# Designing a minibinder against a bacterial response regulatory domain

The starting design is an 86-residue minibinder that lays a four-stranded sheet and the ends of its flanking helices against a bacterial response regulatory domain-containing protein. Every structure and binding outcome here comes from computation, not from measurement.

Target: MIESRPGPWRIYLVDDRPSNMGFIRDALLTNGHELQTFVDGPTALRSIQQRPPDFVLLDLEMPGMSGMEVLRKIRETDRLSDVIVVVLSAHPKREVEDESRKAGANEVLGKPMPLRLLRKVLLELKLQQ

Starting design: MSIIEALAEKVVKKYPDFKLVDHKREGDYLYILLQDKKDKNEQNLLVYKDKDGKAELEMIVEYDGPKSAEEAYEDAQKEVEEYLKA

In silico complex, binder last:
């Protein structure tokens, strides 16, 4: 049974490679969502804490504060418990997936990923909420 | 102008931080290979599908390190077969 919550959703993209974020941002803007991009963990965390988004799309491999540390900080903060975190990984090894889920990721997606799959996952995760 | 050429022009204008390395049409799939102007090792292959004359982005393939267009297309064809053609 599909329960409707079509959006617009607020989605934060956290990735130190701005190219991927731009392409994903523009693809998701077509669906009417509100997108904000961050190239580092500390800047992303400040914004997440100031105005929590519906979703965080989080790359794990960043210089300085890793995506795993961002994920842990989100999950250590009770008022951010409703934030849905989707980890994006170019190397979807079982250990990385297990660690991400254990740290509280709602889903882990390997790259490359079809944009249809990303949209489907976001909808399913929101409906499960 | 063909759909792939029109698409390539739109993409280059929309993403000025990238230069066009190559583009190719194969069936209904339209491939745009881009290289970051500031980091030549960062390449992205944008895979669009032609849906009744409209190009819709279906997948982004990232490369770490420059690939020739031929190598990028070979890798992308594997991803397209696995994830897009069902």
């Amino acid at each position: 049974m599909i329960e409707s919550r079509p959006g617009p959703w607020r989605i934060y993209l956290v990735d130190d490679r701005p190219s991927n974020m731009g392409f994903i941002r523009d693809a998701l803007l077509t669906n009417g969502h509100e997108l904000q991009t961050f190239v580092d963990g500390p800047t992303a965390l400040r914004s997440i804490q100031q105005r929590p988004p519906d979703f965080v799309l989080l790359d794990l491999e960043m210089p300085g504060m890793s995506g795993m540390e961002v994920l842990r900080k989100i999950r250590e903060t009770d008022r951010l418990s409703d934030v849905i975190v989707v980890v994006l990984s170019a190397h979807p090894k079982r250990e990385v997936e297990d660690e991400s889920r254990k740290a509280g990721a709602n889903e882990v997606l390997g790259k490359p990923m079809p944009l249809r799959l990303l949209r489907k996952v976001l909808l399913e995760l929101k409906l499960q909420q | 102008m063909s759909i792939i050429e029109a698409l390539a022009e739109k993409v280059v204008k929309k993403y000025p931080d990238f230069k066009l390395v190559d583009h190719k049409r194969e069936g209904d799939y339209l491939y745009i290979l881009l290289q970051d102007k500031k980091d030549k090792n960062e390449q992205n292959l944008l895979v669009y599908k032609d849906k009744d004359g409209k190009a819709e982005l279906e997948m982004i393939v990232e490369y770490d390190g420059p690939k020739s267009a031929e190598e990028a297309y070979e890798d992308a064809q594997k991803e397209v077969e696995e994830y897009l053609k069902a």

Binder Y15, F18, L34, N44, L46 and I60 gather around F23 on a target helix. The binder's fourth strand runs along the target loop at P112, with the second helix alongside, while binder E62 and D64 meet target R17. Each step alters the baseline, the best design so far.

## The second helix and the fourth strand

What is the binding outcome of E79F? Prediction: an improvement. Both side chains rest on target P112, but an aromatic ring probably suits the nonpolar proline better than a charged glutamate does. F79 joins the baseline.

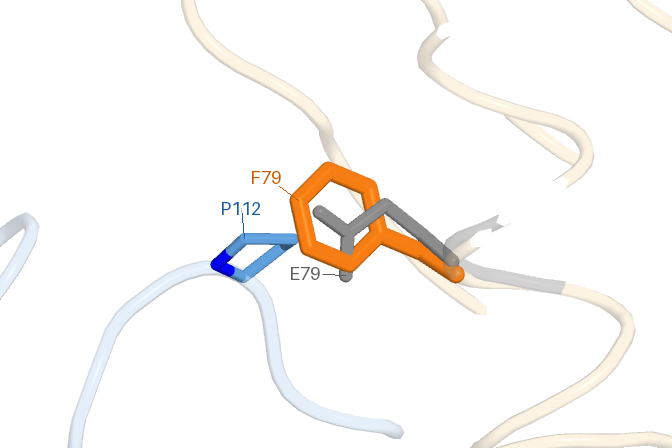
E79F beside target P112, with the old side chain gray, the new one orange and target residues blue. Dashes in these pictures mark polar contacts in a single prediction; the text goes by what most predictions agree on, which may be fewer bonds.

After L46V/E58P, does the binder hold the target more or less avidly? Prediction: far less avidly, with no reliable bound arrangement. In the baseline, L46 touches target F23, while E58 makes a backbone hydrogen bond with target L115 and a salt bridge with R116. Proline lacks a backbone NH and could disrupt that pairing, though valine may also contribute.

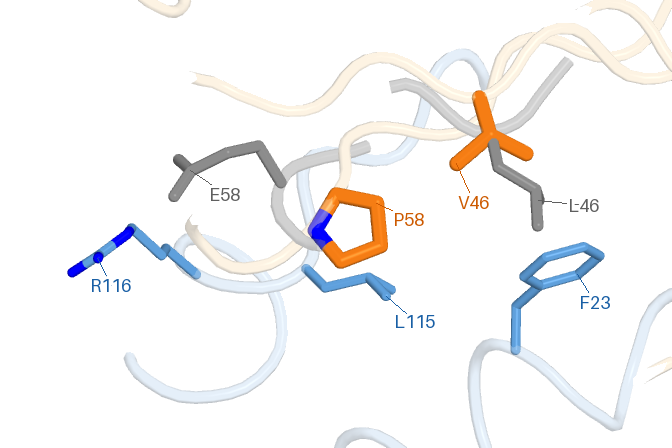
L46V/E58P with target F23, L115 and R116.

Does L46I/E58M damage the interface? Prediction: yes, severely, and again no convincing complex forms. Methionine can keep the backbone bond, so suspicion shifts toward position 46, where a β-branched side chain may fit poorly against target F23. Neither change is tested alone.

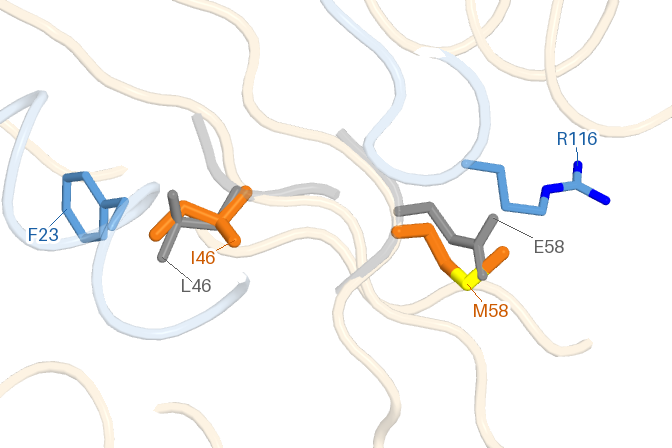
L46I/E58M with target F23 and R116.

What does E58R do to binding? Prediction: a large reduction. The backbone bond to target L115 survives, but the salt bridge gives way to a positive charge near target R116, and binder K51 now lies close to it too. Repulsion is the likely cause.

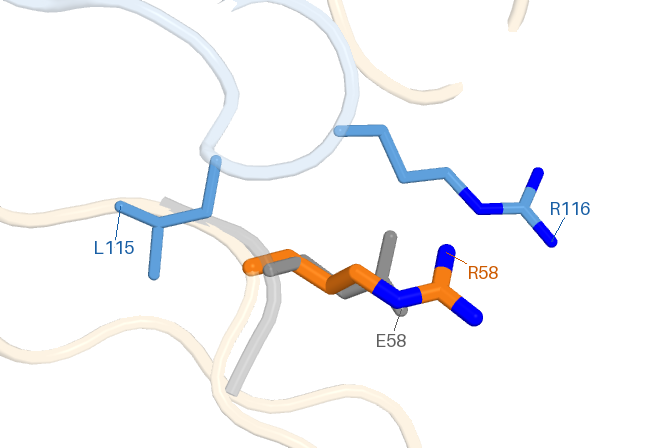
E58R with target L115 and R116.

After E58A/Y83K, is binding tighter or looser? Prediction: tighter. A58 keeps the backbone bond to target L115, so the salt bridge appears dispensable. K83 touches target P114 as tyrosine did, and adds hydrogen bonds, one to the backbone of target P112 and one from its own backbone to R116. The two changes share the credit and enter the baseline.

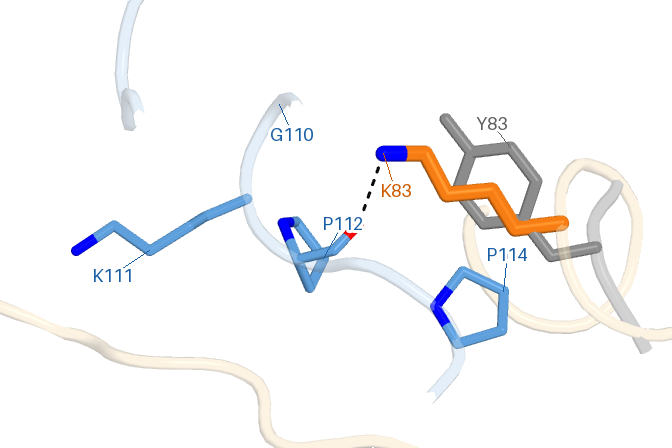
Y83K with target G110, K111, P112 and P114.

## The sheet face and its neighboring loop

Does L34K/E42I harm the interface? Prediction: yes, binding suffers. K34 still reaches target F23, but I42 only grazes target S19, which glutamate hydrogen-bonded. Binder K14 and Y15 also stop packing against target D26, and F18 leaves F23. A charge at 34 may unsettle this nonpolar cluster.

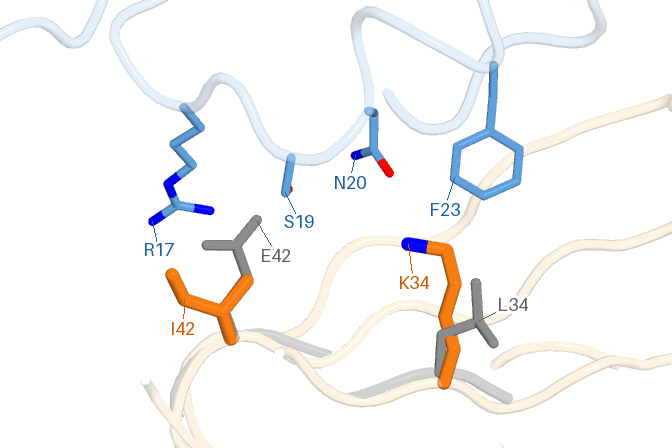
L34K/E42I with target R17, S19, N20 and F23.

What is the outcome of Y15H/E42L? Prediction: no meaningful shift. Histidine preserves tyrosine's contact with target F23 and its hydrogen bond to D26, and touches G22. L42 gives up the bond to target S19, and binder E62 loses its bond to N20, apparently at little net cost. The baseline stays.

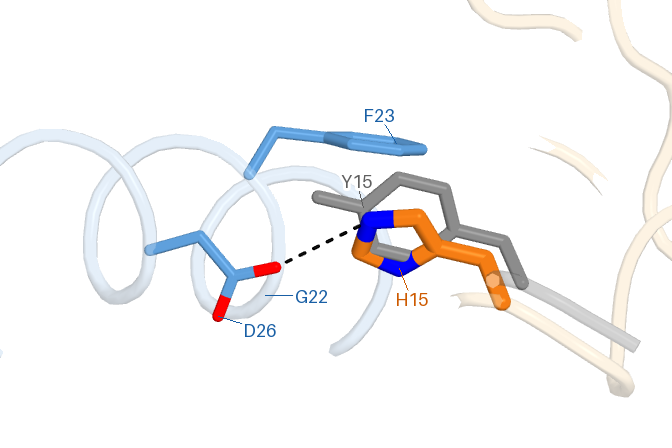
Y15H with target G22, F23 and D26.

After L34Y/M59L, does the binder grip more or less firmly? Prediction: less firmly. L59 retains target P112 and M113 and adds P114, and binder Y15 and K83 gain contacts too. But Y34 loses leucine's hold on target F23, which may outweigh those additions.

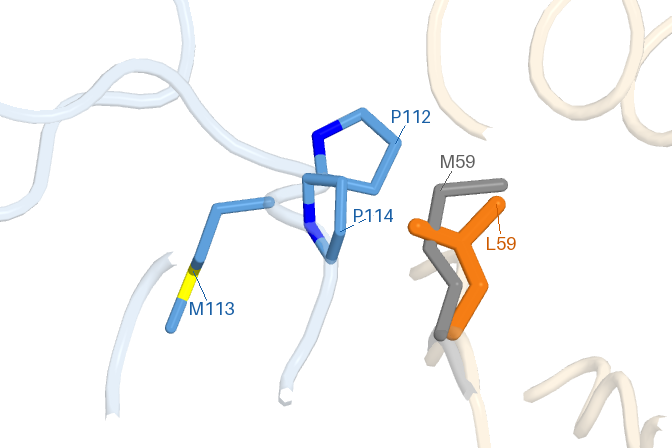
M59L with target P112, M113 and P114.

## Along the fourth strand and its neighbors

Can you tell whether L57W/Y63S damages the interface? Prediction: it does, badly, leaving no dependable placement on the target. L57 sits against target L115, whereas Y63 only brushes R17. Tryptophan may be too bulky, or losing tyrosine may weaken the binder's fold.

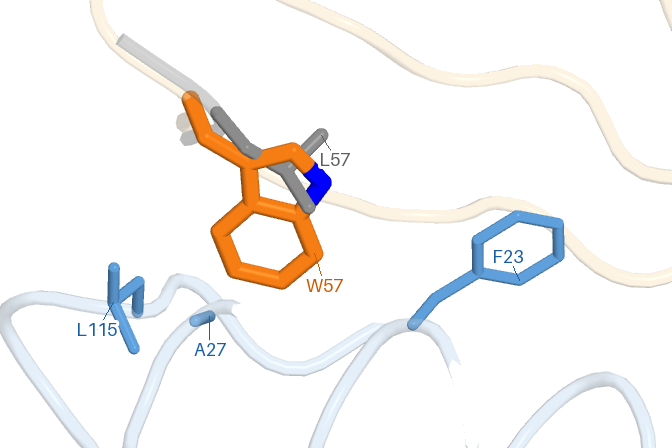
L57W with target F23, A27 and L115.

What follows from N44V/K83Y? Prediction: a reduction. V44 keeps target F23 but cannot make asparagine's hydrogen bond to S19. Restoring tyrosine at 83 keeps target P114 but forfeits the bonds to P112 and R116. Either polar loss could be responsible.

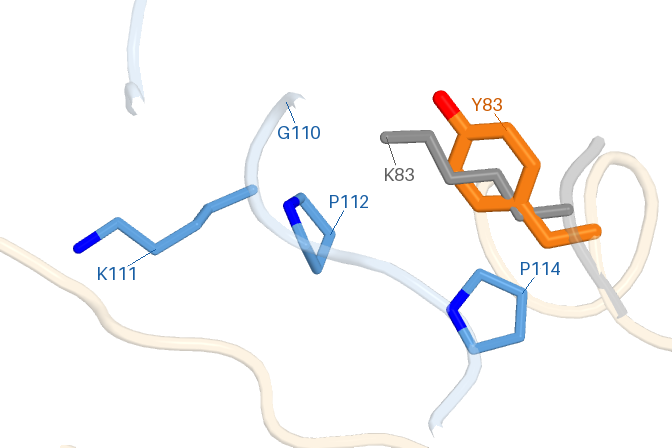
K83Y with target G110, K111, P112 and P114.

After L57R/L84M, is binding more or less avid? Prediction: much less avid. R57 still touches target L115 and gains a hydrogen bond to the backbone of F23. M84 stays on target P114 but loses the backbone bond to R116. The contacts hardly explain so large a drop, though a charge beside L115 may be costly.

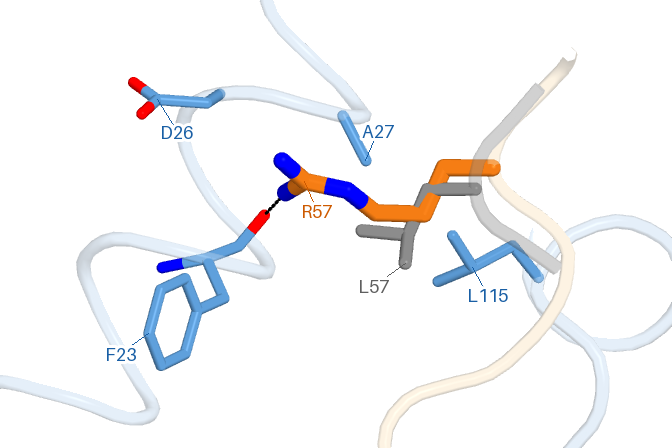
L57R with target F23, D26, A27 and L115.

## The contacts around target R17, S19 and D26

Does Y15I/E62N hurt the interface? Prediction: yes, greatly. I15 keeps target F23 but loses D26, against which binder K14 also stops packing. N62 surrenders salt bridges to target R17 and K111 and a hydrogen bond to N20. Removing the negative charge near target D15 seems poor compensation.

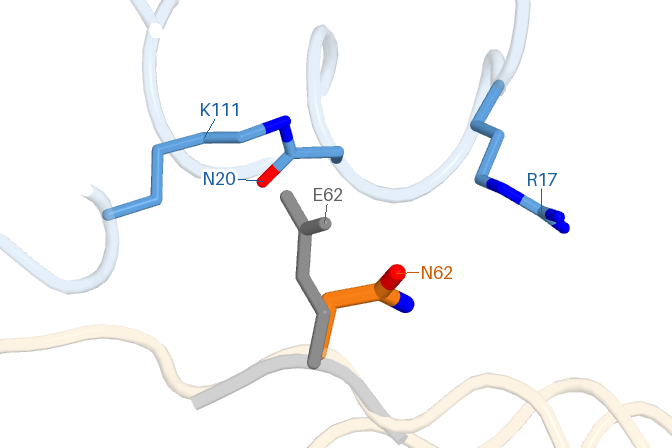
E62N with target R17, N20 and K111.

What is the binding outcome of E42K? Prediction: little difference. Lysine trades the hydrogen bond to target S19 for contact with the like-charged R17, while the backbone of binder Q43 gains a bond to R17. Position 42 appears tolerant, and the baseline keeps its glutamate.

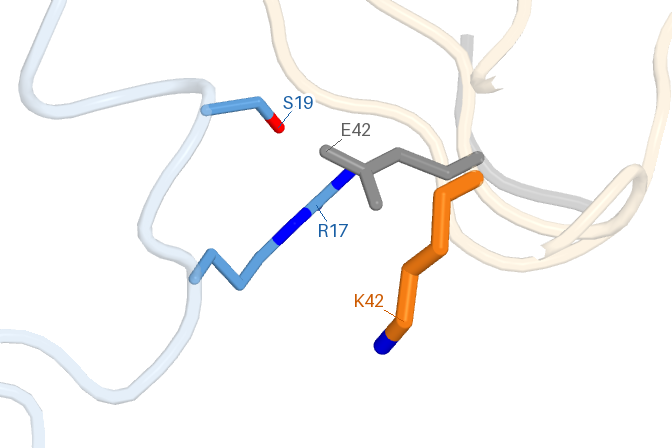
E42K with target R17 and S19.

After Y15M/F18T, does binding strengthen or weaken? Prediction: it weakens sharply. M15 touches target S19 and F23 but no longer bonds to D26. T18 loses phenylalanine's contact with F23 and scarcely reaches S19. Removing both rings probably leaves the target helix poorly covered.

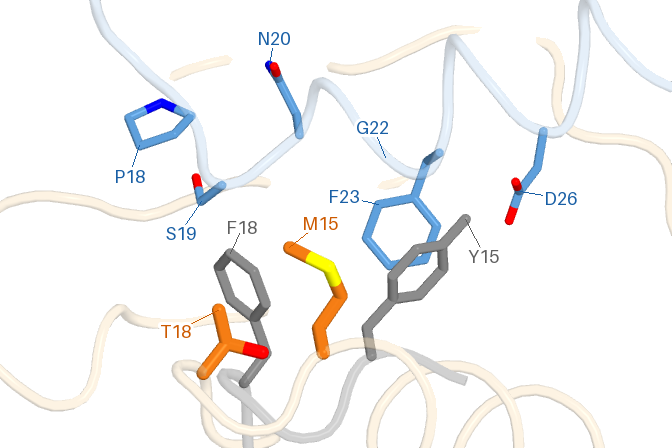
Y15M/F18T with target P18, S19, N20, G22, F23 and D26.

## The surfaces facing target F23 and P112

Is L46S/F79W damaging to the interface? Prediction: yes, heavily. W79 still lies on target P112, but the small, polar S46 almost loses touch with F23. Position 46 is the likelier culprit, although tryptophan's bulk cannot be excluded.

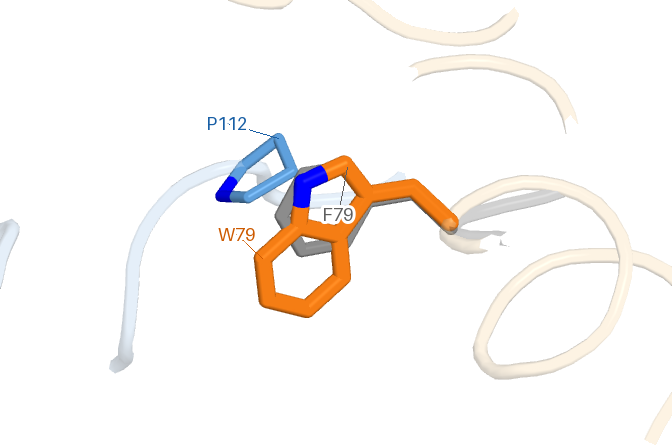
F79W with target P112.

What comes of D36Y/V61I? Prediction: an improvement. D36 has no consistent contact, whereas tyrosine reaches target S19. I61 meets target P112 as valine did, with one more carbon. Either may fill spare room at the interface, and both pass into the baseline.

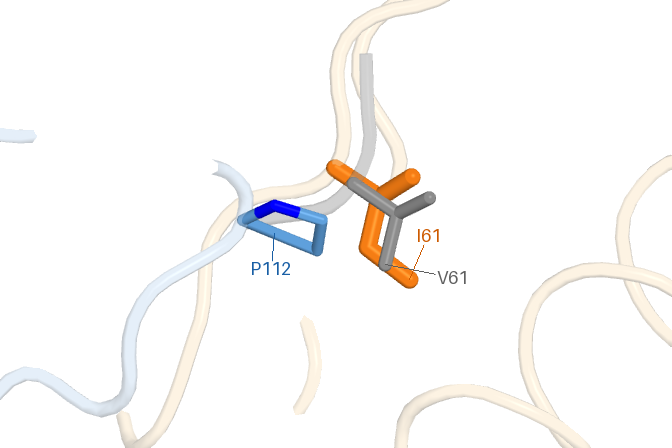
V61I with target P112.

After F79G, does the binder bind more or less avidly? Prediction: far less avidly. Contact with target P112 disappears, as does a hydrogen bond that binder K83 makes in this baseline to the backbone of target G110. Glycine offers the proline no side chain and may also loosen the helix.

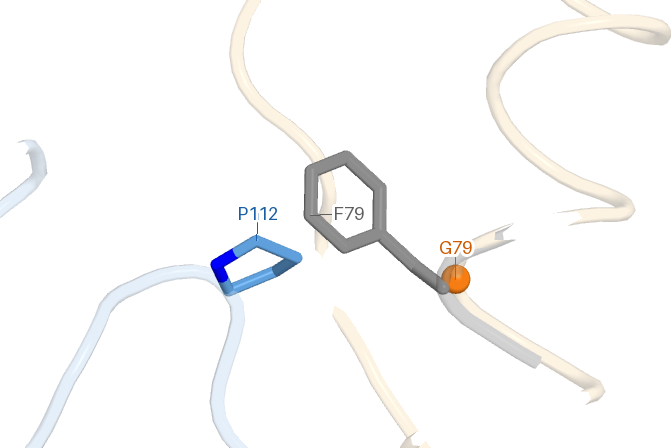
F79G with target P112.

Does F79I compromise the interface? Prediction: no, binding holds. Isoleucine maintains contact with target P112, and binder M59 gains P114. The K83 bond to target G110 is lost here too, which suggests that glycine's penalty comes mainly from the missing side chain. The baseline retains F79.

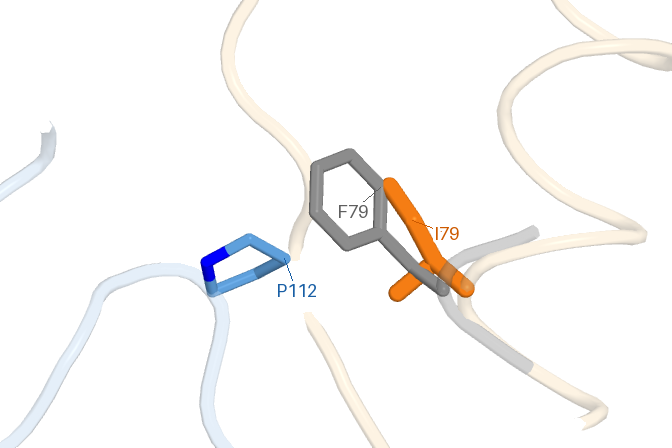
F79I with target P112.

What is the effect of Y15S/D64S? Prediction: a large reduction. S15 lets go of target F23 and D26, binder K14 loses its salt bridge to D26, and E42 stops packing on S19. S64 replaces a salt bridge to target R17 with a hydrogen bond. Both sites probably weaken, in unknown proportion.

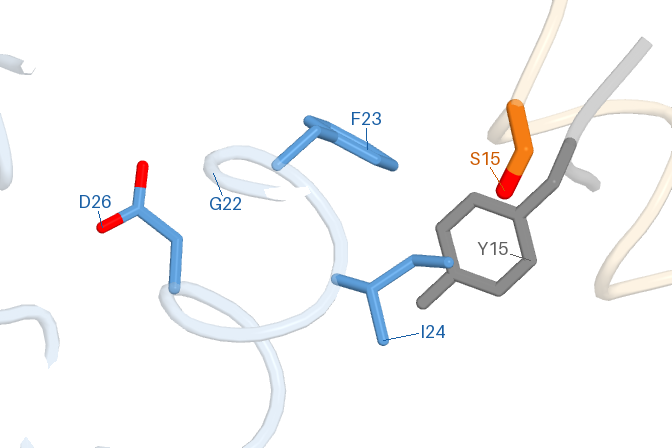
Y15S with target G22, F23, I24 and D26.

## What this target wants

The best design carries D36Y/E58A/V61I/E79F/Y83K. It is predicted to bind far better than the start, with a confidently modelled interface.

Final design: MSIIEALAEKVVKKYPDFKLVDHKREGDYLYILLQYKKDKNEQNLLVYKDKDGKAELAMIIEYDGPKSAEEAYEDAQKFVEEKLKA

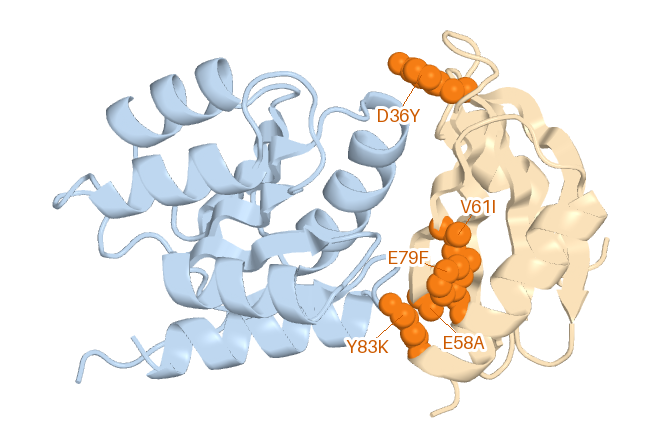
The whole final complex, with the target pale blue, the binder pale orange and side chains that differ from the start as orange spheres.

The predictions favor nonpolar cover for two target patches. Around target F23, that means binder F18, L34, L46 and I60, plus a ring at 15 that can hydrogen-bond to D26, either tyrosine or histidine. Along target P112 to L115, it means binder L57, M59, I61, L84 and a substantial hydrophobic side chain at 79, where phenylalanine and isoleucine perform alike.

The favored polar contacts are binder K83 to the target loop's backbone, N44 to target S19, K14 to D26, and acidic residues at 62 and 64 facing K111 and R17. Position 58 pairs with target L115 through its backbone, and alanine suffices there. Y36 adds cover over target S19, while position 42 is forgiving.

The clearest things to avoid are arginine at 58 and glycine at 79, each a large predicted loss on its own. Replacing L34, L46 or L57, or removing the ring at 15, also accompanies weaker predicted binding, but that evidence comes entirely from paired changes.